The starting design is a 72-residue minibinder that lays three strands and a long helix against a hemerythrin domain-containing protein from Nonomuraea spiralis. All structures and binding effects described here come from computation, not measurement.

Target sequence: MRDLRTHCLTFCSALTTHHTGEDDTAFPVLAAEFPDLRPVLEELRRDHVQVAALMRSLETLLSDDSPPDRDVRTELDTLSALLESHFTYEEKRIATALDSLPPSTWTTPTFLNP

Starting design: MEEEIKIKAVKFPDGSYLYRVQLKEDGNYLFMLAVLPDDSEESIKKVEEFAKLFLEFKKIMKKEKKKLKKKK

Folding the sequences together gives this model.
């Protein structure tokens, strides 16, 4: 439980920074380059709000020294499902659009991290 | 062993860089976007650190869910 609380706090901060960068920078550029993605980008922005709410809810629950096991399990199930569906949807819609661009327009070396 | 991080950087028209991160975990993919002002080693490390934090958080969540599921 203490490991979960520590990782939750650290990841919540990092995720907030990540989604803020998407909302403020990446998504506006994508909306300009791919107008057909605009409805998808709005859905992703709404997901970011929901993810933030769930992360905050979990953080609050874990601030209790002895949170109810059922509540912790429910929050983890909900958050895991939302995170997985959110990133999968983002990958499917945005990666397909980016891959449709000519390589000479958006190409950069691939970095591999073994 | 099944974890693999691939990072691609694409330059945006405004001069900033979009980082496309693909994480492969058994049966799961994560695709993340990050926009940073440059392609420096520091910027790439930030993207890698976020990807690693997410993988660690997923592992901890999975472990804790198993403990709680079989408690009673």
């Amino acid at each position: 439980m203490r490991d979960l609380r520590t990782h939750c706090l650290t990841f919540c901060s990092a995720l907030t920074t990540h989604h803020t960068g998407e909302d403020d920078t990446a998504f506006p550029v994508l909306a300009a380059e791919f107008p057909d993605l605009r409805p998808v980008l709005e859905e992703l922005r709404r997901d970011h709000v929901q993810v933030a709410a769930l992360m905050r809810s979990l953080e609050t629950l874990l601030s209790d020294d002895s949170p109810p096991d059922r509540d912790v399990r429910t929050e983890l199930d909900t958050l895991s499902a939302l995170l997985e569906s959110h990133f999968t949807y983002e990958e499917k819609r945005i990666a397909t659009a980016l891959d449709s661009l000519p390589p000479s327009t958006w190409t950069t070396p691939t970095f591999l991290n073994p | 062993m099944e974890e693999e991080i691939k990072i691609k950087a694409v330059k945006f028209p405004d001069g900033s860089y979009l980082y496309r991160v693909q994480l492969k975990e058994d049966g799961n993919y994560l695709f993340m976007l990050a926009v940073l002002p440059d392609d420096s080693e520091e910027s790439i490390k930030k993207v890698e650190e976020f990807a690693k934090l997410f993988l660690e958080f997923k592992k901890i969540m999975k472990k804790e869910k198993k403990k709680l599921k079989k408690k009673k």

The binder's helix sets Phe50, Phe54, Phe57 and Met61 against a hydrophobic target surface that includes Phe11, Leu15, Leu79 and Phe87. Its strands reach target Val29, Ile94, Leu98 and Trp106. Each round mutates the baseline, the best design so far, and its mutations are carried forward only if predicted binding improves.

Round 1 tests A9I/K65A. Binder Ala9 grazes target Thr107, while Lys65 rests on target Leu76 and forms a salt bridge with Asp77. The variant is predicted to bind about as well as the baseline. Ile9 makes a backbone hydrogen bond with target Thr107 and meets Pro109, but Ala65 has no lasting contact. Gain and loss may cancel.

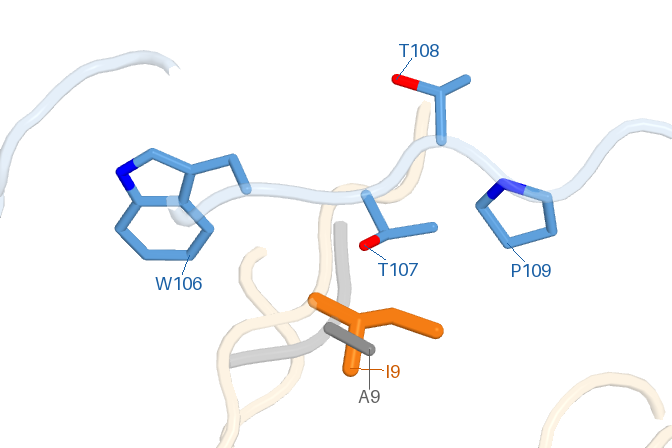
A9I beside target Thr107 and Pro109, with the old side chain gray, the new one orange and target residues blue. Each close-up shows one of several predicted models, with close polar atoms joined by dashes; some don't hold up in repeat predictions, and the text doesn't count them.

Round 2 tries A9I/F12M/Y29F. Besides Ala9, it replaces Phe12, which lies on target Val29, and Tyr29, which brushes target Glu91. The predicted call is no difference. Ile9 again pairs with target Thr107, Met12 keeps the contact with target Val29, and Phe29 sits idle. These small changes apparently add little.

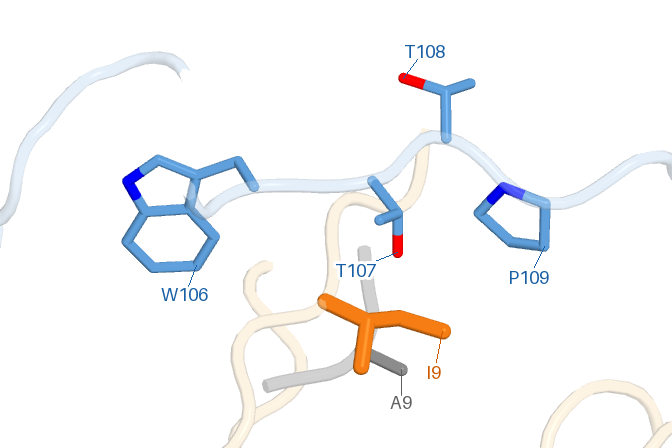
A9I beside target Trp106 through Pro109.

Round 3 makes F57D/M61L/K65A. Binder Phe57 nestles among target His7, Cys8, Phe11, Met55 and Leu79; Met61 touches target Leu76 and Leu79; Lys65 pairs with target Asp77. The model expects binding to hold. Asp57 keeps only target Phe11 and the salt bridge goes, but Leu61 reaches target His7, Cys8 and Phe11, perhaps filling in for the missing ring.

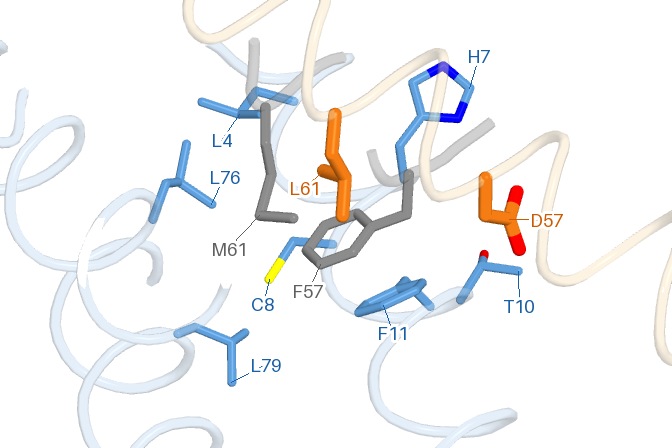
F57D/M61L near target His7, Cys8, Phe11, Leu76 and Leu79.

Round 4 pairs A9I with E48N, replacing the alanine near target Thr107 and a glutamate with no regular partner. When these are modeled, the complex is about as stable as before. Ile9 repeats its backbone bond, and Asn48 merely skims target Leu112. That bond has yet to bring a predicted benefit.

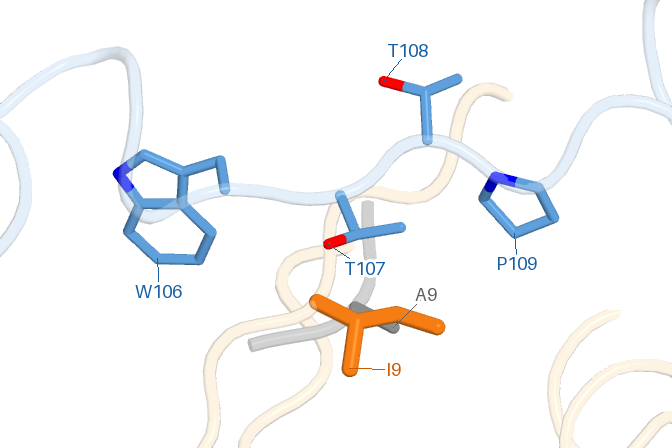
A9I and the target loop from Trp106 to Pro109.

Round 5 introduces E48A/L53F/E64K. Binder Glu48 is free, Leu53 touches target Thr10, and Glu64 touches target Leu4. This variant is predicted to bind worse. It yields no reliable pose, so contacts cannot explain why.

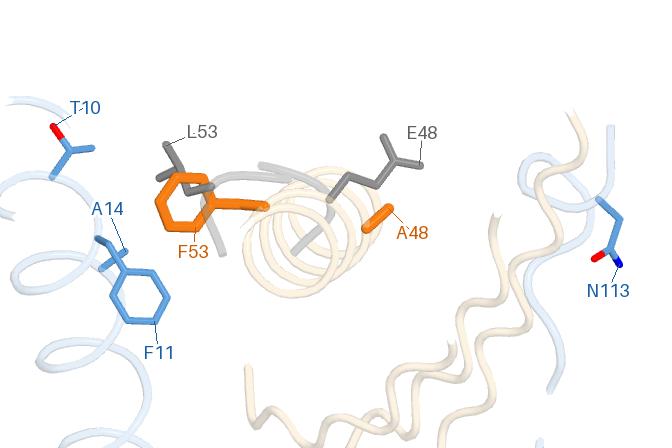
L53F/E48A with target Thr10, Phe11, Ala14 and Asn113.

Round 6 tests F12M/E64Y/K66R. Binder Phe12 lies on target Val29, Glu64 on target Leu4, and Lys66 has no steady partner. The predicted call is better, and this becomes the baseline. The pose shifts: Met12 adds target Ala26 and Trp106, and Tyr64 covers target Met1, Asp3 and Leu4, hydrogen-bonding to Asp3. Arg66 stays free. Tyrosine plausibly helps by offering both a ring and a hydroxyl where glutamate faced another acid, though its effect is not isolated.

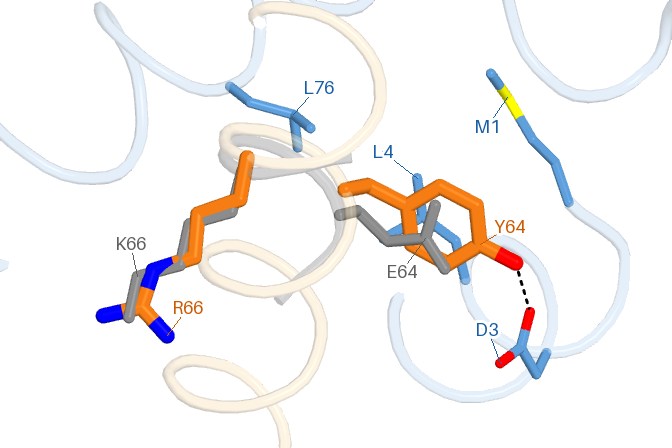
E64Y/K66R with target Met1, Asp3, Leu4 and Leu76.

Round 7 makes L30Y/I60K/L68K. Binder Leu30 touches target Glu84, Ile60 meets target Asp3, Leu4 and His7, and Leu68 meets target Met1, Asp69, Val72 and Arg73. The model expects binding to fall. In a shifted pose, Tyr30 retains its partner, but Lys60 keeps only target His7 and Lys68 only target Arg73. Charged side chains probably cover these patches less well than branched hydrophobic ones.

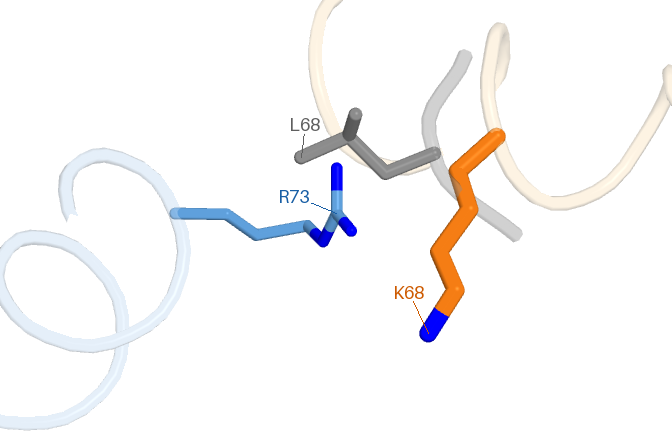
L68K near target Arg73, with the old binder overlaid on the new pose.

Round 8 tries D14G/L53F. Binder Asp14 leans on target Val29, and Leu53 on target Thr10. Modeling this pair destabilizes the complex. Gly14 hydrogen-bonds through its backbone to target Glu33 and Phe53 adds target Phe11 and Ala14, yet binder Met12 and Pro13 leave target Trp106. Local gains may come at the expense of fit elsewhere.

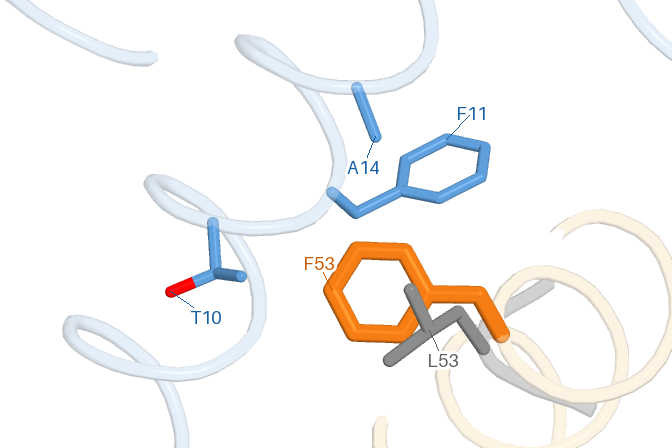
L53F beside target Thr10, Phe11 and Ala14.

Round 9 introduces A9P/R20I/K72R. Binder Ala9 grazes target Thr108, Arg20 forms salt bridges with target Glu91 and Asp99, and Lys72 sits near the like-charged target Arg70. The prediction is weaker binding. The pose moves, Pro9 hydrogen-bonds to target Ser104, Ile20 meets target Leu98 and Trp106, and Arg72 is unpartnered. Losing both salt bridges is a likely cost, and proline, lacking a backbone NH, may disturb strand pairing.

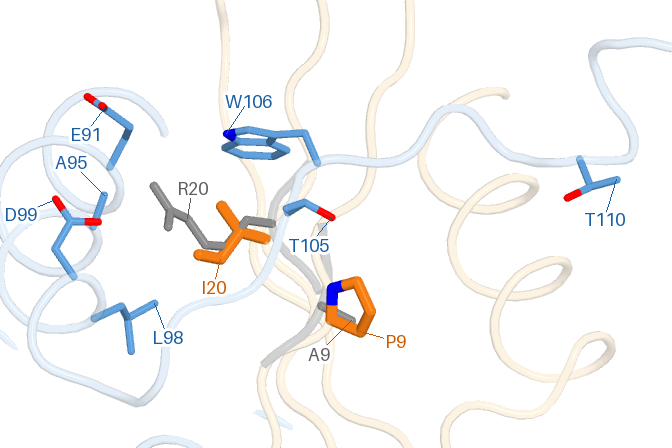
R20I/A9P near target Glu91, Leu98, Asp99 and Trp106.

Round 10 tests I44V/F54Q/K63E/K71S. Binder Ile44 is now free, Phe54 sits against target Phe11, Leu83 and Phe87, Lys63 pairs with target Asp3, and Lys71 brushes target Asp69. The predicted call is worse. As the pose shifts, Val44 finds target Pro109 and Leu112, and Ser71 hydrogen-bonds to target Asp69. However, Gln54 loses target Leu83 and Glu63 forfeits the salt bridge. A polar amide probably suits this oily patch poorly.

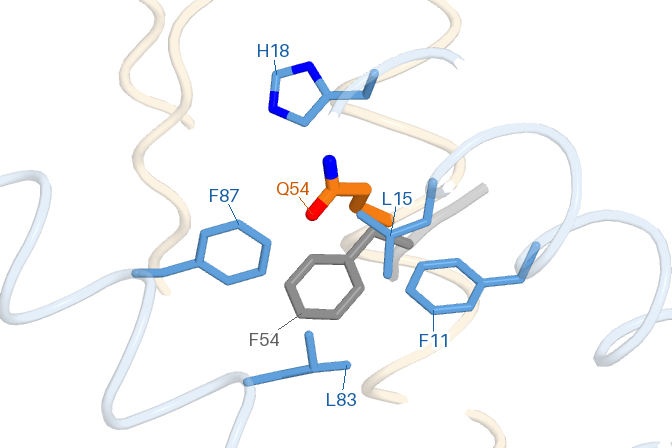
F54Q among target Phe11, Leu83 and Phe87.

Round 11 makes Y17K/F50L/I60L. Binder Tyr17 touches target Pro109, Phe50 spans target Phe11, Ala14, Leu15 and His18, and Ile60 meets target Asp3, Leu4 and His7. The model expects binding to fall. The pose changes, Lys17 only grazes target Thr107, Leu60 loses target Asp3, and Leu50 keeps just target Ala14 and His18. Leucine may be too small to replace the ring at position 50.

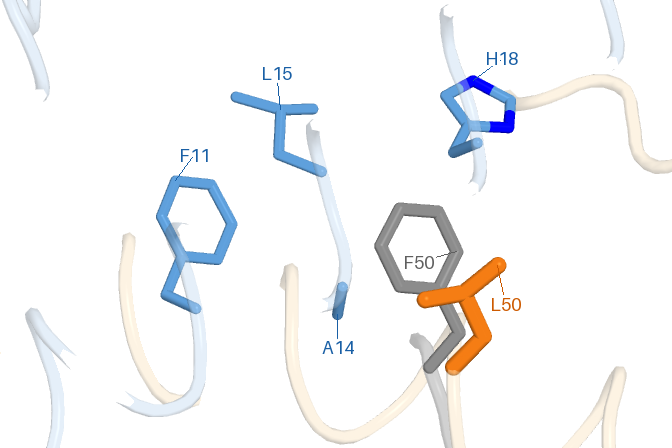
F50L beside target Phe11, Ala14, Leu15 and His18.

Round 12 tries F31I/V35F/I44T/K45R. Binder Phe31 touches target Glu91 and Val35 touches target Ala26, while Ile44 and Lys45 have no regular partners. In the model the complex is stabilized, so all four are carried forward. Phe35 stretches across target Glu22, Ala26 and Leu30. Ile31 keeps its partner, Thr44 skims the target, and Arg45 stays free. The larger side chain at position 35 is the likeliest contributor, presumably filling space that valine could not.

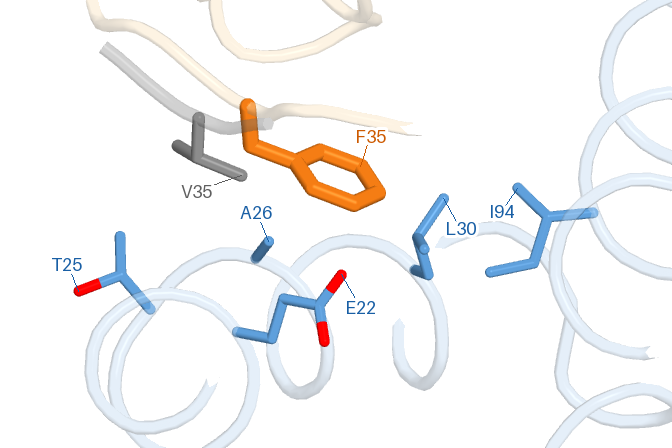
V35F near target Glu22, Ala26, Leu30 and Ile94.

Round 13 introduces V10R/Q22R. Binder Val10 rests on target Trp106, and Gln22 has no steady contact. The variant is predicted to bind better and becomes the baseline. Arg10 lies along target Leu98 and Trp106, hydrogen-bonds to the Leu98 backbone and Ser104, and forms a salt bridge with Asp99. Arg22 remains free. Arginine seems suited to this mixed site, with a stem for packing and a charged tip for polar partners.

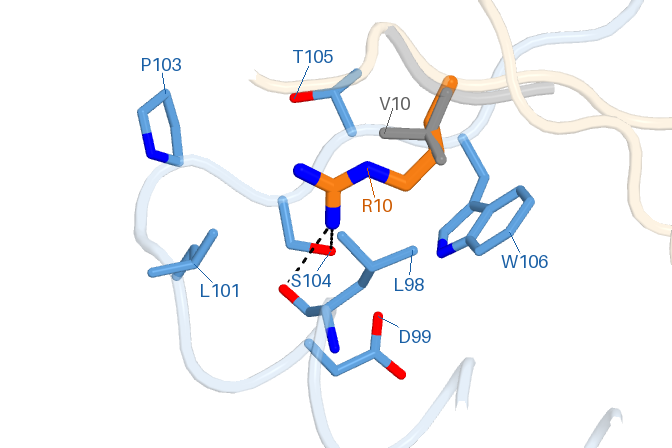
V10R among target Leu98, Asp99, Ser104 and Trp106.

Round 14 tests K8V/M12I/F35L/F50W. Binder Lys8 touches target Trp106 and Thr107, and Met12 touches target Leu30 and Leu98. Phe35 covers target Glu22, Ala26, Leu30 and Ile94, and Phe50 occupies its site by target Leu15. The predicted call is much worse. Val8 keeps its partners, but Ile12 and Leu35 slide to target Val29, and binder Arg10 leaves target Leu98. Trp50 hydrogen-bonds to the target Ala14 backbone but loses Leu15. Side-chain shape appears to matter, though no single mutation can be blamed.

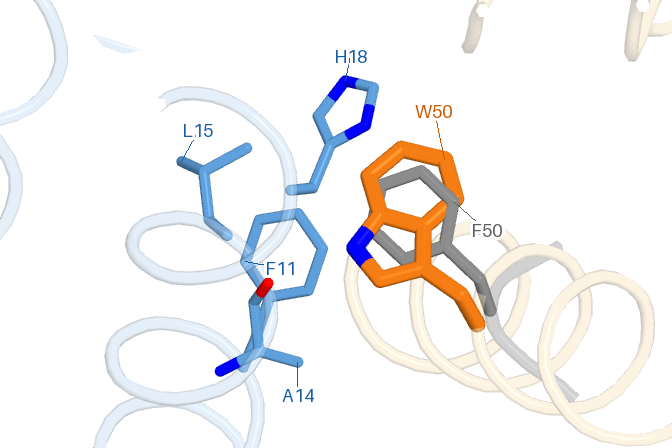
F50W beside target Phe11, Ala14, Leu15 and His18.

Round 15 makes F57D/K65A, replacing the ring among target His7, Cys8, Phe11, Met55 and Leu79 and the lysine paired with target Asp77. The model expects binding to fall sharply. Asp57 hydrogen-bonds to target His7 but gives up Cys8, Met55 and Leu79, and Ala65 loses the salt bridge. A charge in this hydrophobic pocket is probably costly. Round 3 tolerated both mutations, perhaps because it included Leu61 or began from a different baseline.

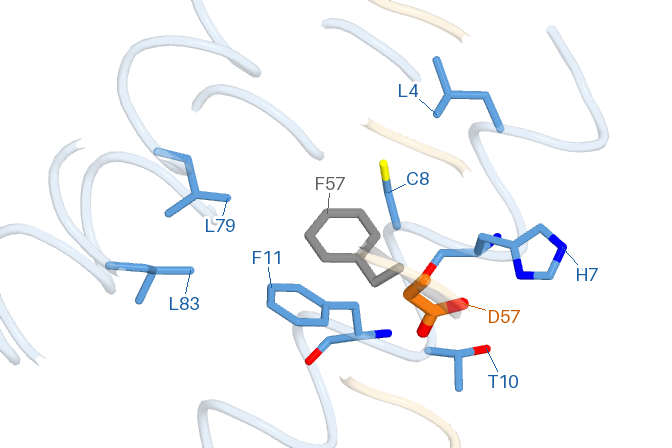
F57D near target His7, Cys8, Phe11 and Leu79.

Round 16 tries I7H/R20K/K72E. Binder Ile7 touches target Leu112, Arg20 pairs with target Glu91 and leans on Trp106, and Lys72 has no steady partner. The modeled complex is stabilized, making this the baseline. His7 on the binder meets target Pro109, Lys20 preserves both of arginine's contacts, and Glu72 forms a salt bridge with target Arg73. The charge reversal plausibly helps, since this end of the binder faces target arginines.

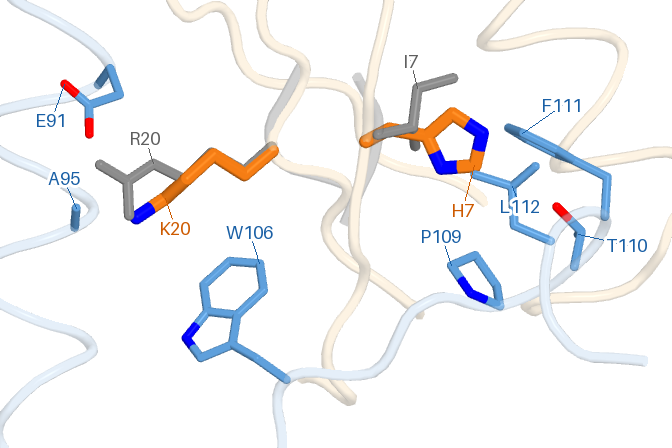
R20K/I7H with target Glu91, Trp106, Pro109 and Leu112.

Round 17 introduces H7I/E48Y/M61L/K69L. Binder His7 touches target Pro109, Glu48 is free, Met61 lies on target Leu76, Leu79 and Ser80, and Lys69 brushes target Arg73. Binding is predicted to weaken. Ile7 adds target Leu112, while Tyr48 and Leu69 find no lasting partners. Leu61 trades target Leu79 and Ser80 for Asp77, and binder Phe57 loses target His7 and Met55, suggesting a less well seated helix.

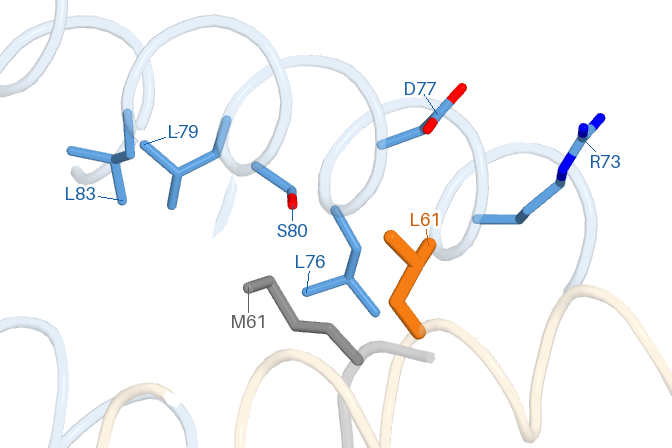
M61L near target Leu76, Asp77, Leu79 and Ser80.

Round 18 tests Y29F/M61L. Binder Tyr29 has no steady contact, and Met61 again starts on target Leu76, Leu79 and Ser80. The predicted call is worse. Phe29 stays idle, while Leu61 and Phe57 rearrange as in round 17, which points to M61L. Flexible methionine probably fits better than branched leucine when Phe57 is present, as it was not in round 3.

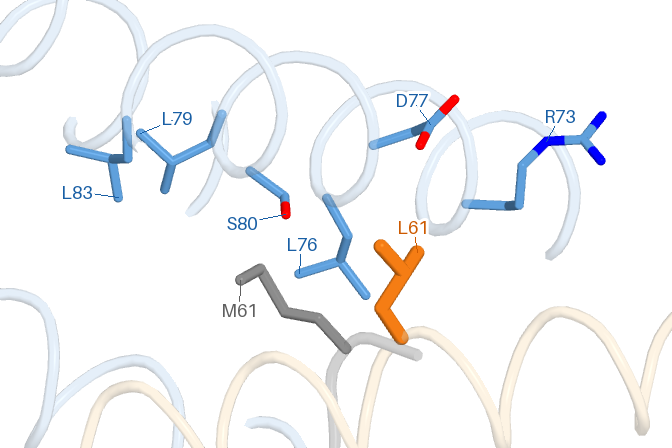
M61L beside the target stretch from Arg73 to Leu83.

Round 19 makes M32A/L36I/K58F. Binder Met32 rests on target Phe87, while Leu36 and Lys58 lack regular partners. The model expects binding to fall steeply. Ala32 still touches target Phe87, Ile36 stays free, and Phe58 gains target Leu83, but binder His7, Leu18 and Leu33 each lose a contact. Shrinking Met32 may leave a cavity, though the contacts do not explain so large a drop.

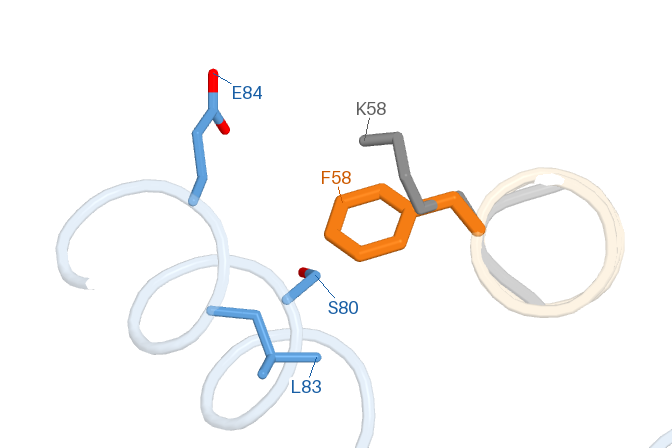
K58F near target Ser80, Leu83 and Glu84.

The best design is the round 16 variant, which combines the mutations of rounds 6, 12, 13 and 16. It has a confidently modeled interface and is predicted to bind far better than the starting design.

Final design: MEEEIKHKARKMPDGSYLYKVRLKEDGNYLIMLAFLPDDSEESTRKVEEFAKLFLEFKKIMKKYKRKLKKKE

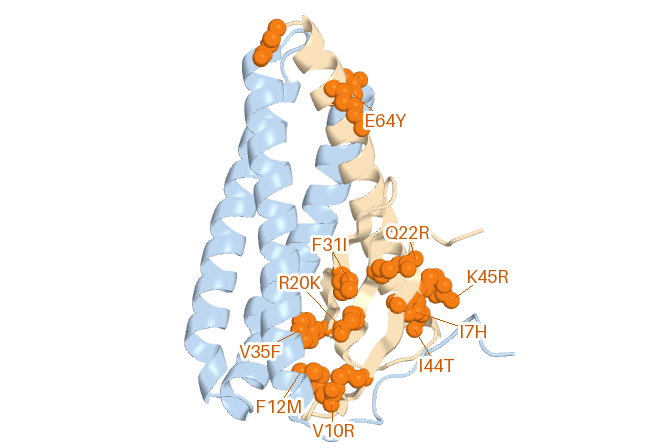
The final complex, with the target pale blue, the binder pale orange and side chains that differ from the start as orange spheres.

Against this target, the predictions favor a hydrophobic helix face bordered by matched polar groups, although mutations tested in groups leave individual contributions uncertain. Binder Phe50, Phe54 and Phe57 cover the surface around target Phe11, supported by Leu53, Ile60, Met61 and Leu68. Tyr64 supplies a ring and a hydrogen bond at target Leu4 and Asp3. On the strands, the favored choices are a large ring at position 35, methionine at 12 and 32, and arginine at 10 beside target Leu98 and Trp106. Binder Lys20, Lys63 and Lys65 meet target Glu91, Asp3 and Asp77, while Glu72 meets target Arg73.

The predictions argue against polar or charged replacements on the hydrophobic face, leucine or tryptophan at position 50, phenylalanine at 53, leucine at 61 alongside Phe57, and removing the salt bridges. They also caution that a new contact alone need not improve binding, since it may unseat others across the interface.